The target is the MPN domain of the UPF0758 protein PG_0894 from Porphyromonas gingivalis.

Target sequence: SITDSRMAYRTISPFLTDLPQEEMWVLLLNQSGKIISMENLSRGGVSETSADVRLIMHKAVSHLASAIILAHNHPSGTVRPSEQDIQLTQRVQKAATLLGFRLNDHLIIGDDGAYFSFADEGLL

Starting nanobody, numbered sequentially along its chain: QVQLQESGGGLVQAGGSLRLSCAASGRTSSLKWVGWFRQAPGKEREFVATVYLKKGITVYADFVKGRFTLSRDNAKNMVYLQMNSLKPEDTAVYYCGAIKSNTMSINEADYDYWGQGTQVTVSS

Co-folded model of the target and the binder:
């Protein structure tokens, strides 16, 4: 079960380290916090468009997820969220709430074990 | 247009080892995840392990507890499940499954292709 940001980080970071481009992943969780699906939402290295919110919602609803976690990397190695990251997180949170599930976190994966958690930083 | 063929099953005494192989043929470049499920008599098919072909990262079911190791050889279009310290409760038909989307899943319904299965029988 995924119960905190450190557990989420350990699960997803191997998929998001040492990449030349940004990738966006979503983890779909059941009511007990176990991963039922993980998906790479990236298309040709581009992860943030208005279509991403619809795709994220489609995947979550199709799997009847109780919660989701978003994760992406910054190839620069820094973990500071961009304005686009903040806006996406807010849109996904609002949509998830409307559809009856939760956005538990959004992680940004950087270099050398660094990560940023929207939940830990009070941005969720 | 992908075919999967399992091999390596058989009868083994408890504590023994077996190595299952899954050979993929056809349009294998479309595959993103290849994994193993098993089905014991009277039970539903359950997830065992899966590997992300791009990076070789593996995900295992909890019951594996380090006894099984999943690996891949992309040049040969092969995925291997090394099963050590086998127990009678590991007796099942083992199925190789593959996903061509960027989705990892423990749910058999998300797998696009399946082999015919190979029997593993562990005697006490």
């Amino acid at each position: 079960s995924i119960t905190d940001s450190r557990m989420a980080y350990r699960t997803i970071s191997p998929f998001l380290t040492d990449l030349p481009q940004e990738e966006m992943w979503v983890l779909l969780l059941n009511q007990s916090g176990k991963i039922i699906s993980m998906e790479n939402l990236s298309r040709g290295g581009v992860s943030e468009t208005s279509a991403d919110v619809r795709l994220i919602m489609h995947k979550a609803v199709s799997h009847l997820a109780s919660a989701i976690i978003l994760a992406h990397n910054h190839p620069s190695g820094t973990v500071r969220p961009s304005e686009q990251d903040i806006q996406l997180t807010q849109r996904v949170q609002k949509a998830a709430t409307l559809l009856g599930f939760r956005l538990n976190d959004h992680l940004i994966i950087g270099d050398d074990g660094a990560y940023f958690s929207f939940a830990d930083e009070g941005l969720l | 247009q992908v075919q999967l063929q399992e091999s390596g099953g058989g009868l083994v005494q408890a504590g023994g080892s077996l190595r299952l192989s899954c050979a993929a043929s056809g349009r294998t470049s479309s595959l993103k995840w290849v994994g193993w499920f098993r089905q014991a008599p009277g039970k539903e098919r359950e997830f065992v392990a899966t590997v992300y072909l791009k990076k070789g990262i593996t995900v295992y079911a909890d019951f594996v507890k380090g006894r099984f190791t999943l690996s891949r050889d992309n040049a040969k279009n092969m995925v291997y499940l090394q099963m050590n310290s086998l127990k009678p409760e590991d007796t099942a038909v083992y199925y190789c499954g593959a996903i061509k989307s960027n989705t990892m899943s423990i749910n058999e319904a998300d797998y696009d292709y399946w082999g015919q299965g190979t029997q593993v029988t562990v005697s006490s």

All structures and outcomes here are computed predictions, and no binding has been measured.

## Mutant 1

Problem: Evaluate Y52R with T103G: better, worse or equivalent predicted binder?

Solution: Much worse. Binder Y52, in CDR2, originally packs against target F15 and W25, while T103, in CDR3, touches and hydrogen-bonds to target E39. The mutant has no reliable pose. Losing either the ring or the hydroxyl could be responsible.

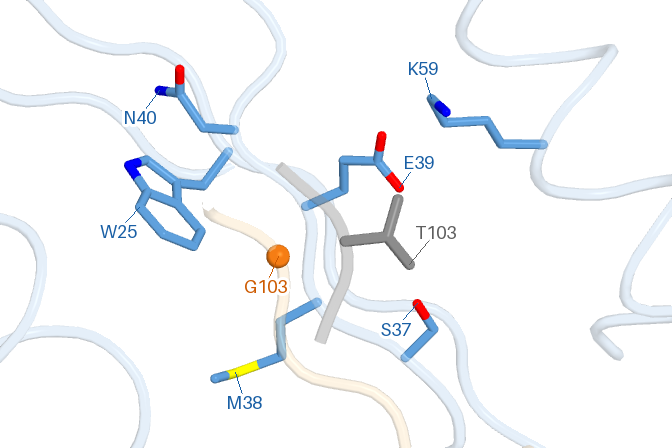
T103G near target W25, E39 and K59, with the old side chain gray, the new orange and target residues blue. Throughout, dashed lines are the polar contacts of just the one model drawn; some don't hold up in repeat predictions, and the text doesn't count them.

## Mutant 2

Problem: Is Y52I a predicted upgrade over the running best?

Solution: No, it's a steep downgrade, with no trustworthy placement. Isoleucine is hydrophobic, but probably cannot replace tyrosine's flat ring against target F15 and W25.

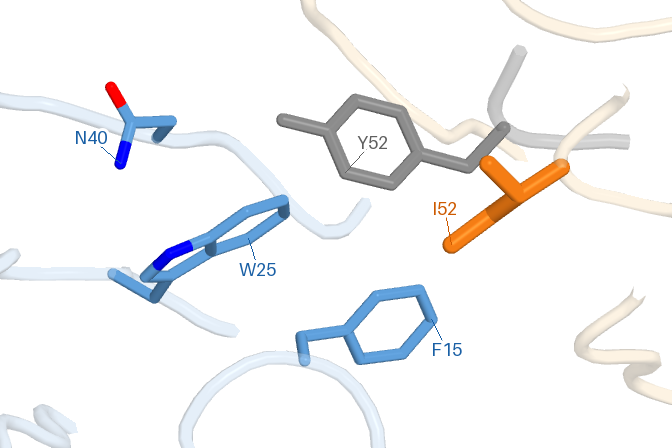
Y52I beside target F15 and W25.

## Mutant 3

Problem: True or false: S105W changes predicted binding very little.

Solution: False; it deteriorates sharply. Serine, in CDR3, only grazes target I36 and S37, and with tryptophan the pose becomes uncertain. Sparse contact need not mean spare room.

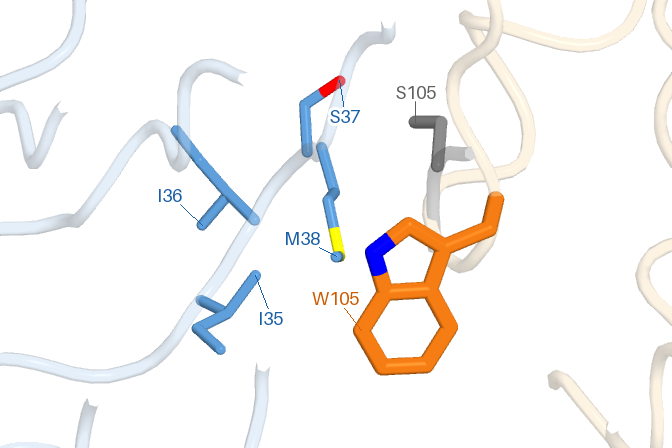
S105W beside target I36 and S37.

## Mutant 4

Problem: After S105I, is the nanobody expected to bind more or less avidly?

Solution: Far less avidly, it seems, and no convincing complex emerges. Serine's neighbours form backbone hydrogen bonds with target I36 and M38, and even a medium-sized side chain may disturb that pairing.

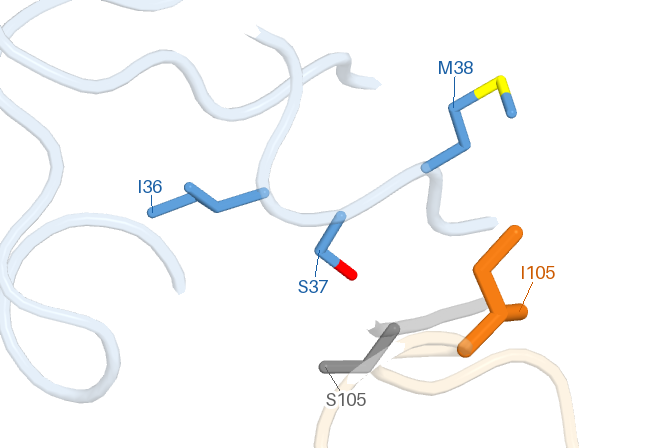
S105I near target I36, S37 and M38.

## Mutant 5

Problem: Evaluate I57V: better, worse or equivalent predicted binder?

Solution: Better. Valine keeps this CDR2 position's packing on target P14 and F15, and binder K55 gains contact with F15. Trimming a carbon may let the loop settle closer. I57V joins the running best.

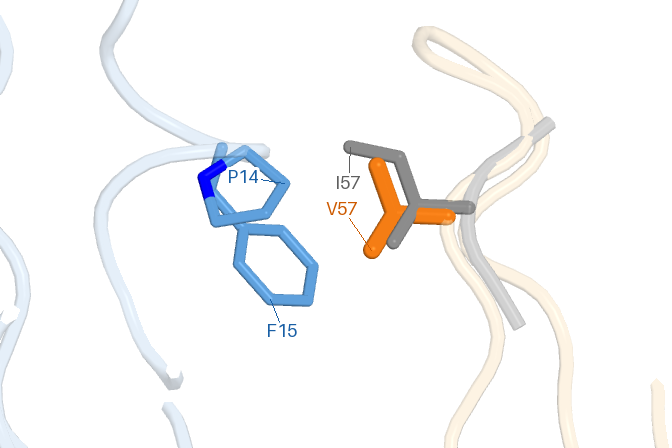
I57V beside target P14 and F15.

## Mutant 6

Problem: Is W33Y with S105L a predicted upgrade over the running best?

Solution: No, it's a major downgrade, without a dependable pose. Binder W33, in CDR1, lies against target F15 and W25, while S105 brushes target I36, S37 and H63. Enlarging 105 may be enough to explain the loss, so the smaller ring's effect remains unknown.

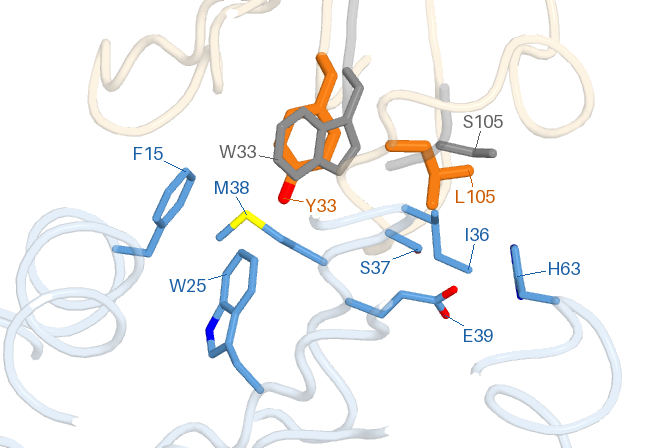
W33Y and S105L with target F15, W25, I36, S37 and H63.

## Mutant 7

Problem: True or false: Y52V changes predicted binding very little.

Solution: False; it deteriorates badly, leaving the placement unclear. Valine offers target F15 and W25 even less surface than isoleucine, reinforcing the inference that they favor an aromatic partner.

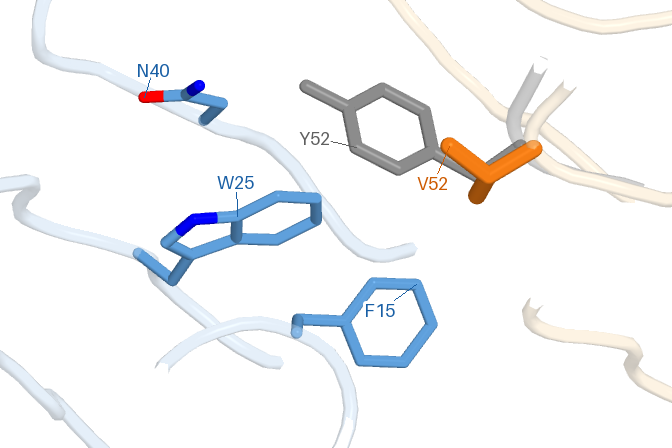
Y52V, laid onto the earlier design's pose, near target F15 and W25.

## Mutant 8

Problem: After I106P, is the nanobody expected to bind more or less avidly?

Solution: Much less avidly, it seems. Binder I106, in CDR3, packs on target I36 and shares a backbone hydrogen bond with it. Proline lacks an amide hydrogen and constrains the backbone, plausibly explaining why no credible pose remains.

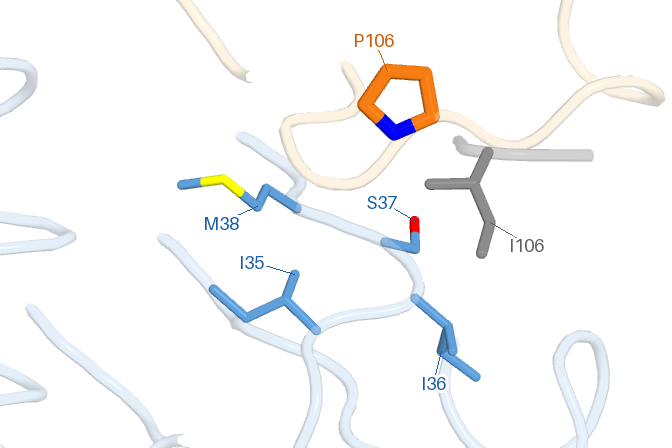
I106P, laid onto the earlier design's pose, near target I36.

## Mutant 9

Problem: Evaluate N102D: better, worse or equivalent predicted binder?

Solution: Worse. Aspartate keeps this CDR3 position's packing on target N40 and adds a salt bridge to target R43, but the backbone hydrogen bond with N40 disappears. The new charge pair apparently does not compensate, so asparagine stays.

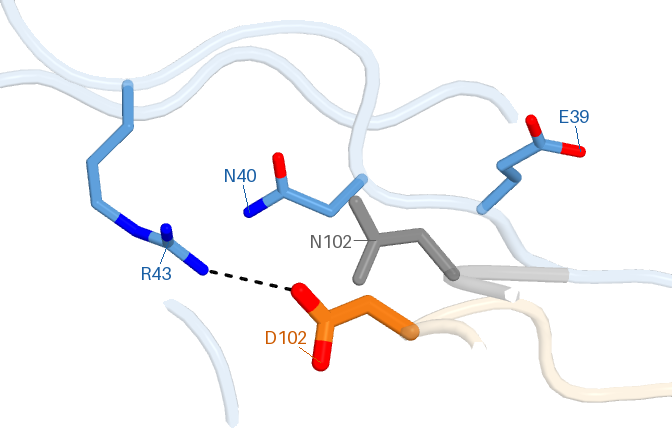
N102D beside target N40 and R43.

## Mutant 10

Problem: Is M104W with I106F a predicted upgrade over the running best?

Solution: Yes, it's an upgrade. Like methionine, W104 packs on target S37 and M38 and keeps the backbone hydrogen bonds to both. F106 preserves isoleucine's packing and backbone bond with target I36, and binder S105 now rests against S37. The rings may cover this strand more fully, though neither mutation can be credited alone. Both carry forward.

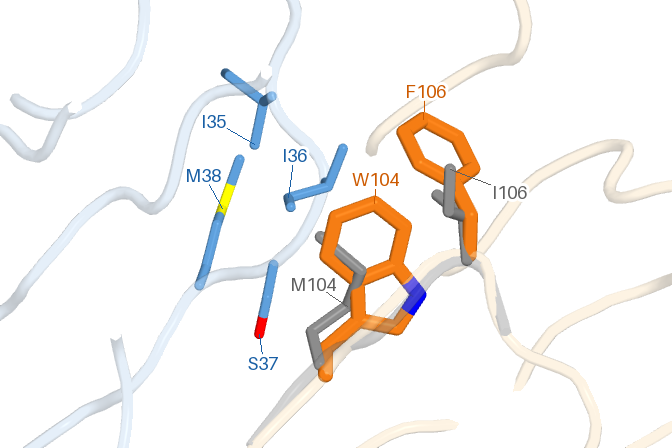
M104W and I106F along target I36, S37 and M38.

## Mutant 11

Problem: True or false: T103R changes predicted binding very little.

Solution: False; it deteriorates greatly. In the running best, threonine hydrogen-bonds to target E39 and K59; with arginine, the pose is unresolved. Although arginine could pair with E39, it may be too long, or be repelled by K59.

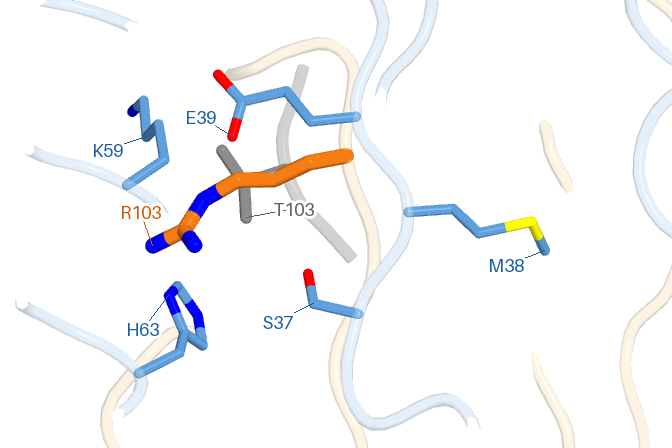
T103R near target E39 and K59.

## Mutant 12

Problem: After V57A, is the nanobody expected to bind more or less avidly?

Solution: More avidly, it seems. Alanine still touches target P14 and F15, suggesting that a methyl group suffices. Elsewhere, binder W104 gains packing on target I36 while S105 loses its packing on target S37, hinting at a subtle repositioning. A57 enters the running best.

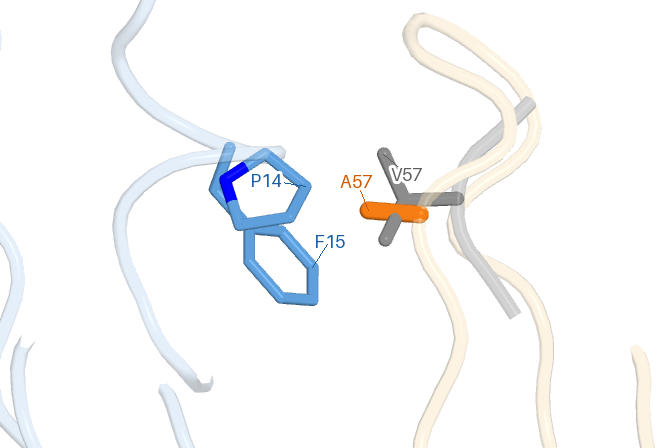
V57A beside target P14 and F15.

## Mutant 13

Problem: Evaluate W33Y with T103L: better, worse or equivalent predicted binder?

Solution: Far worse, with no reliable placement. Tyrosine shrinks the ring that meets target F15 and W25, and leucine removes the hydroxyl that bonds to target E39. Either could account for the result.

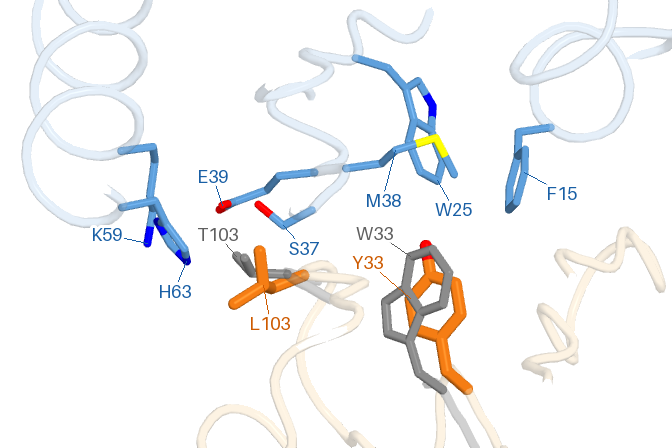
W33Y and T103L with target F15, W25 and E39.

## Mutant 14

Problem: Is S105Q a predicted upgrade over the running best?

Solution: No, it's a severe downgrade, and the pose is doubtful. Serine makes only glancing contact with target I36, S37 and H63. Polar glutamine fares poorly just as the hydrophobic replacements do, pointing to size as the likely obstacle.

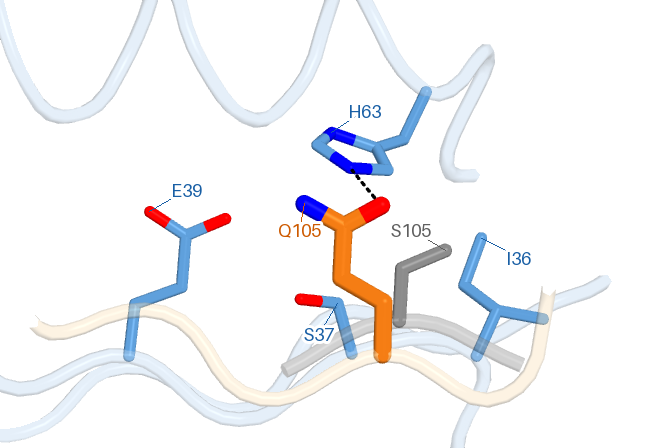
S105Q near target I36, S37 and H63.

## Mutant 15

Problem: True or false: with A57 now present, T103R changes predicted binding very little.

Solution: False; it again deteriorates sharply, without a settled pose. Threonine here bonds to target E39 but no longer to target K59, so a compact fit against E39 is probably what matters.

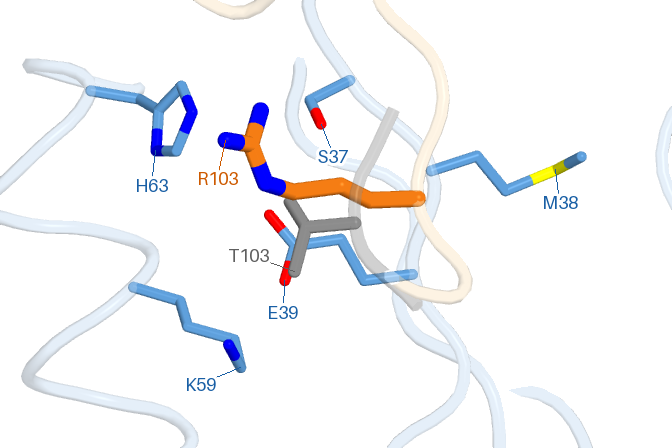
T103R near target E39, K59 and H63.

## Mutant 16

Problem: After W104Q, is the nanobody expected to bind more or less avidly?

Solution: Far less avidly, it seems. Glutamine retains the backbone bonds to target S37 and M38 and the packing on M38, but loses tryptophan's packing on target I36 and S37. Binder S105 gains a hydrogen bond to the I36 backbone, and F106 reaches target I35, yet these apparently cannot replace a broad nonpolar surface. Tryptophan stays.

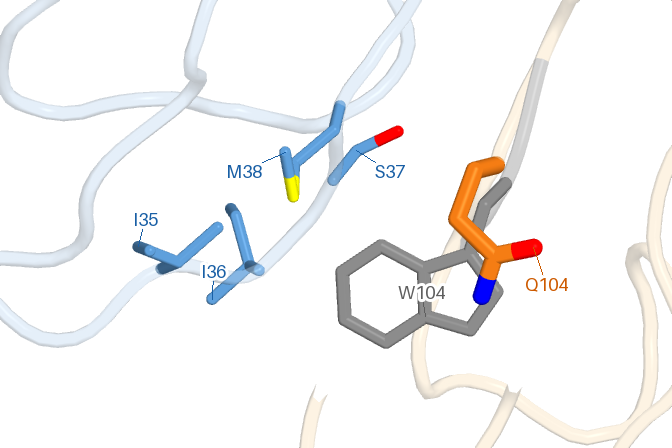
W104Q along target I35, I36, S37 and M38.

## What this target wants

The best design overall carries I57A, M104W and I106F. It has a confidently modelled interface and is predicted to bind far better than the start.

Final sequence: QVQLQESGGGLVQAGGSLRLSCAASGRTSSLKWVGWFRQAPGKEREFVATVYLKKGATVYADFVKGRFTLSRDNAKNMVYLQMNSLKPEDTAVYYCGAIKSNTWSFNEADYDYWGQGTQVTVSS

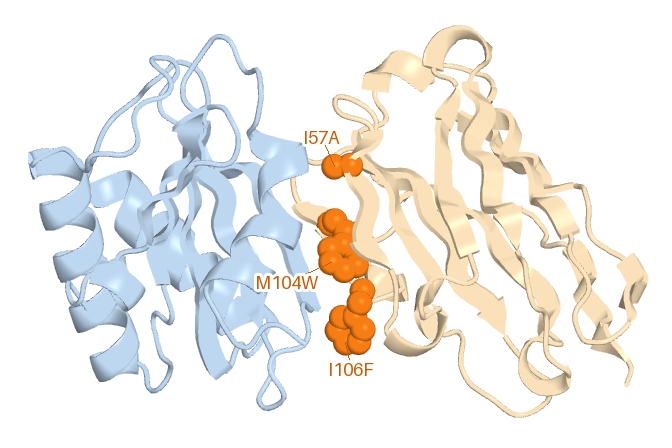
The final complex, with the target pale blue, the binder pale orange and side chains that differ from the start as orange spheres.

The predictions favor two anchors. At target P14, F15 and W25, they favor aromatic Y52 and a small residue at binder position 57, with alanine the best tried. Binder W33 shares this patch, though it is never changed alone.

Along the target strand from I36 to N40, they favor CDR3 backbone pairing, with large nonpolar side chains at 104 and 106, small serine between them, threonine at 103 to bond with E39, and asparagine over aspartate at 102. Binder K54 and framework D62 add salt bridges to target E23 and K34, respectively, but their value is untested.

The predictions argue against aliphatic residues at 52, arginine at 103, glutamine at 104, added bulk at 105 and proline at 106.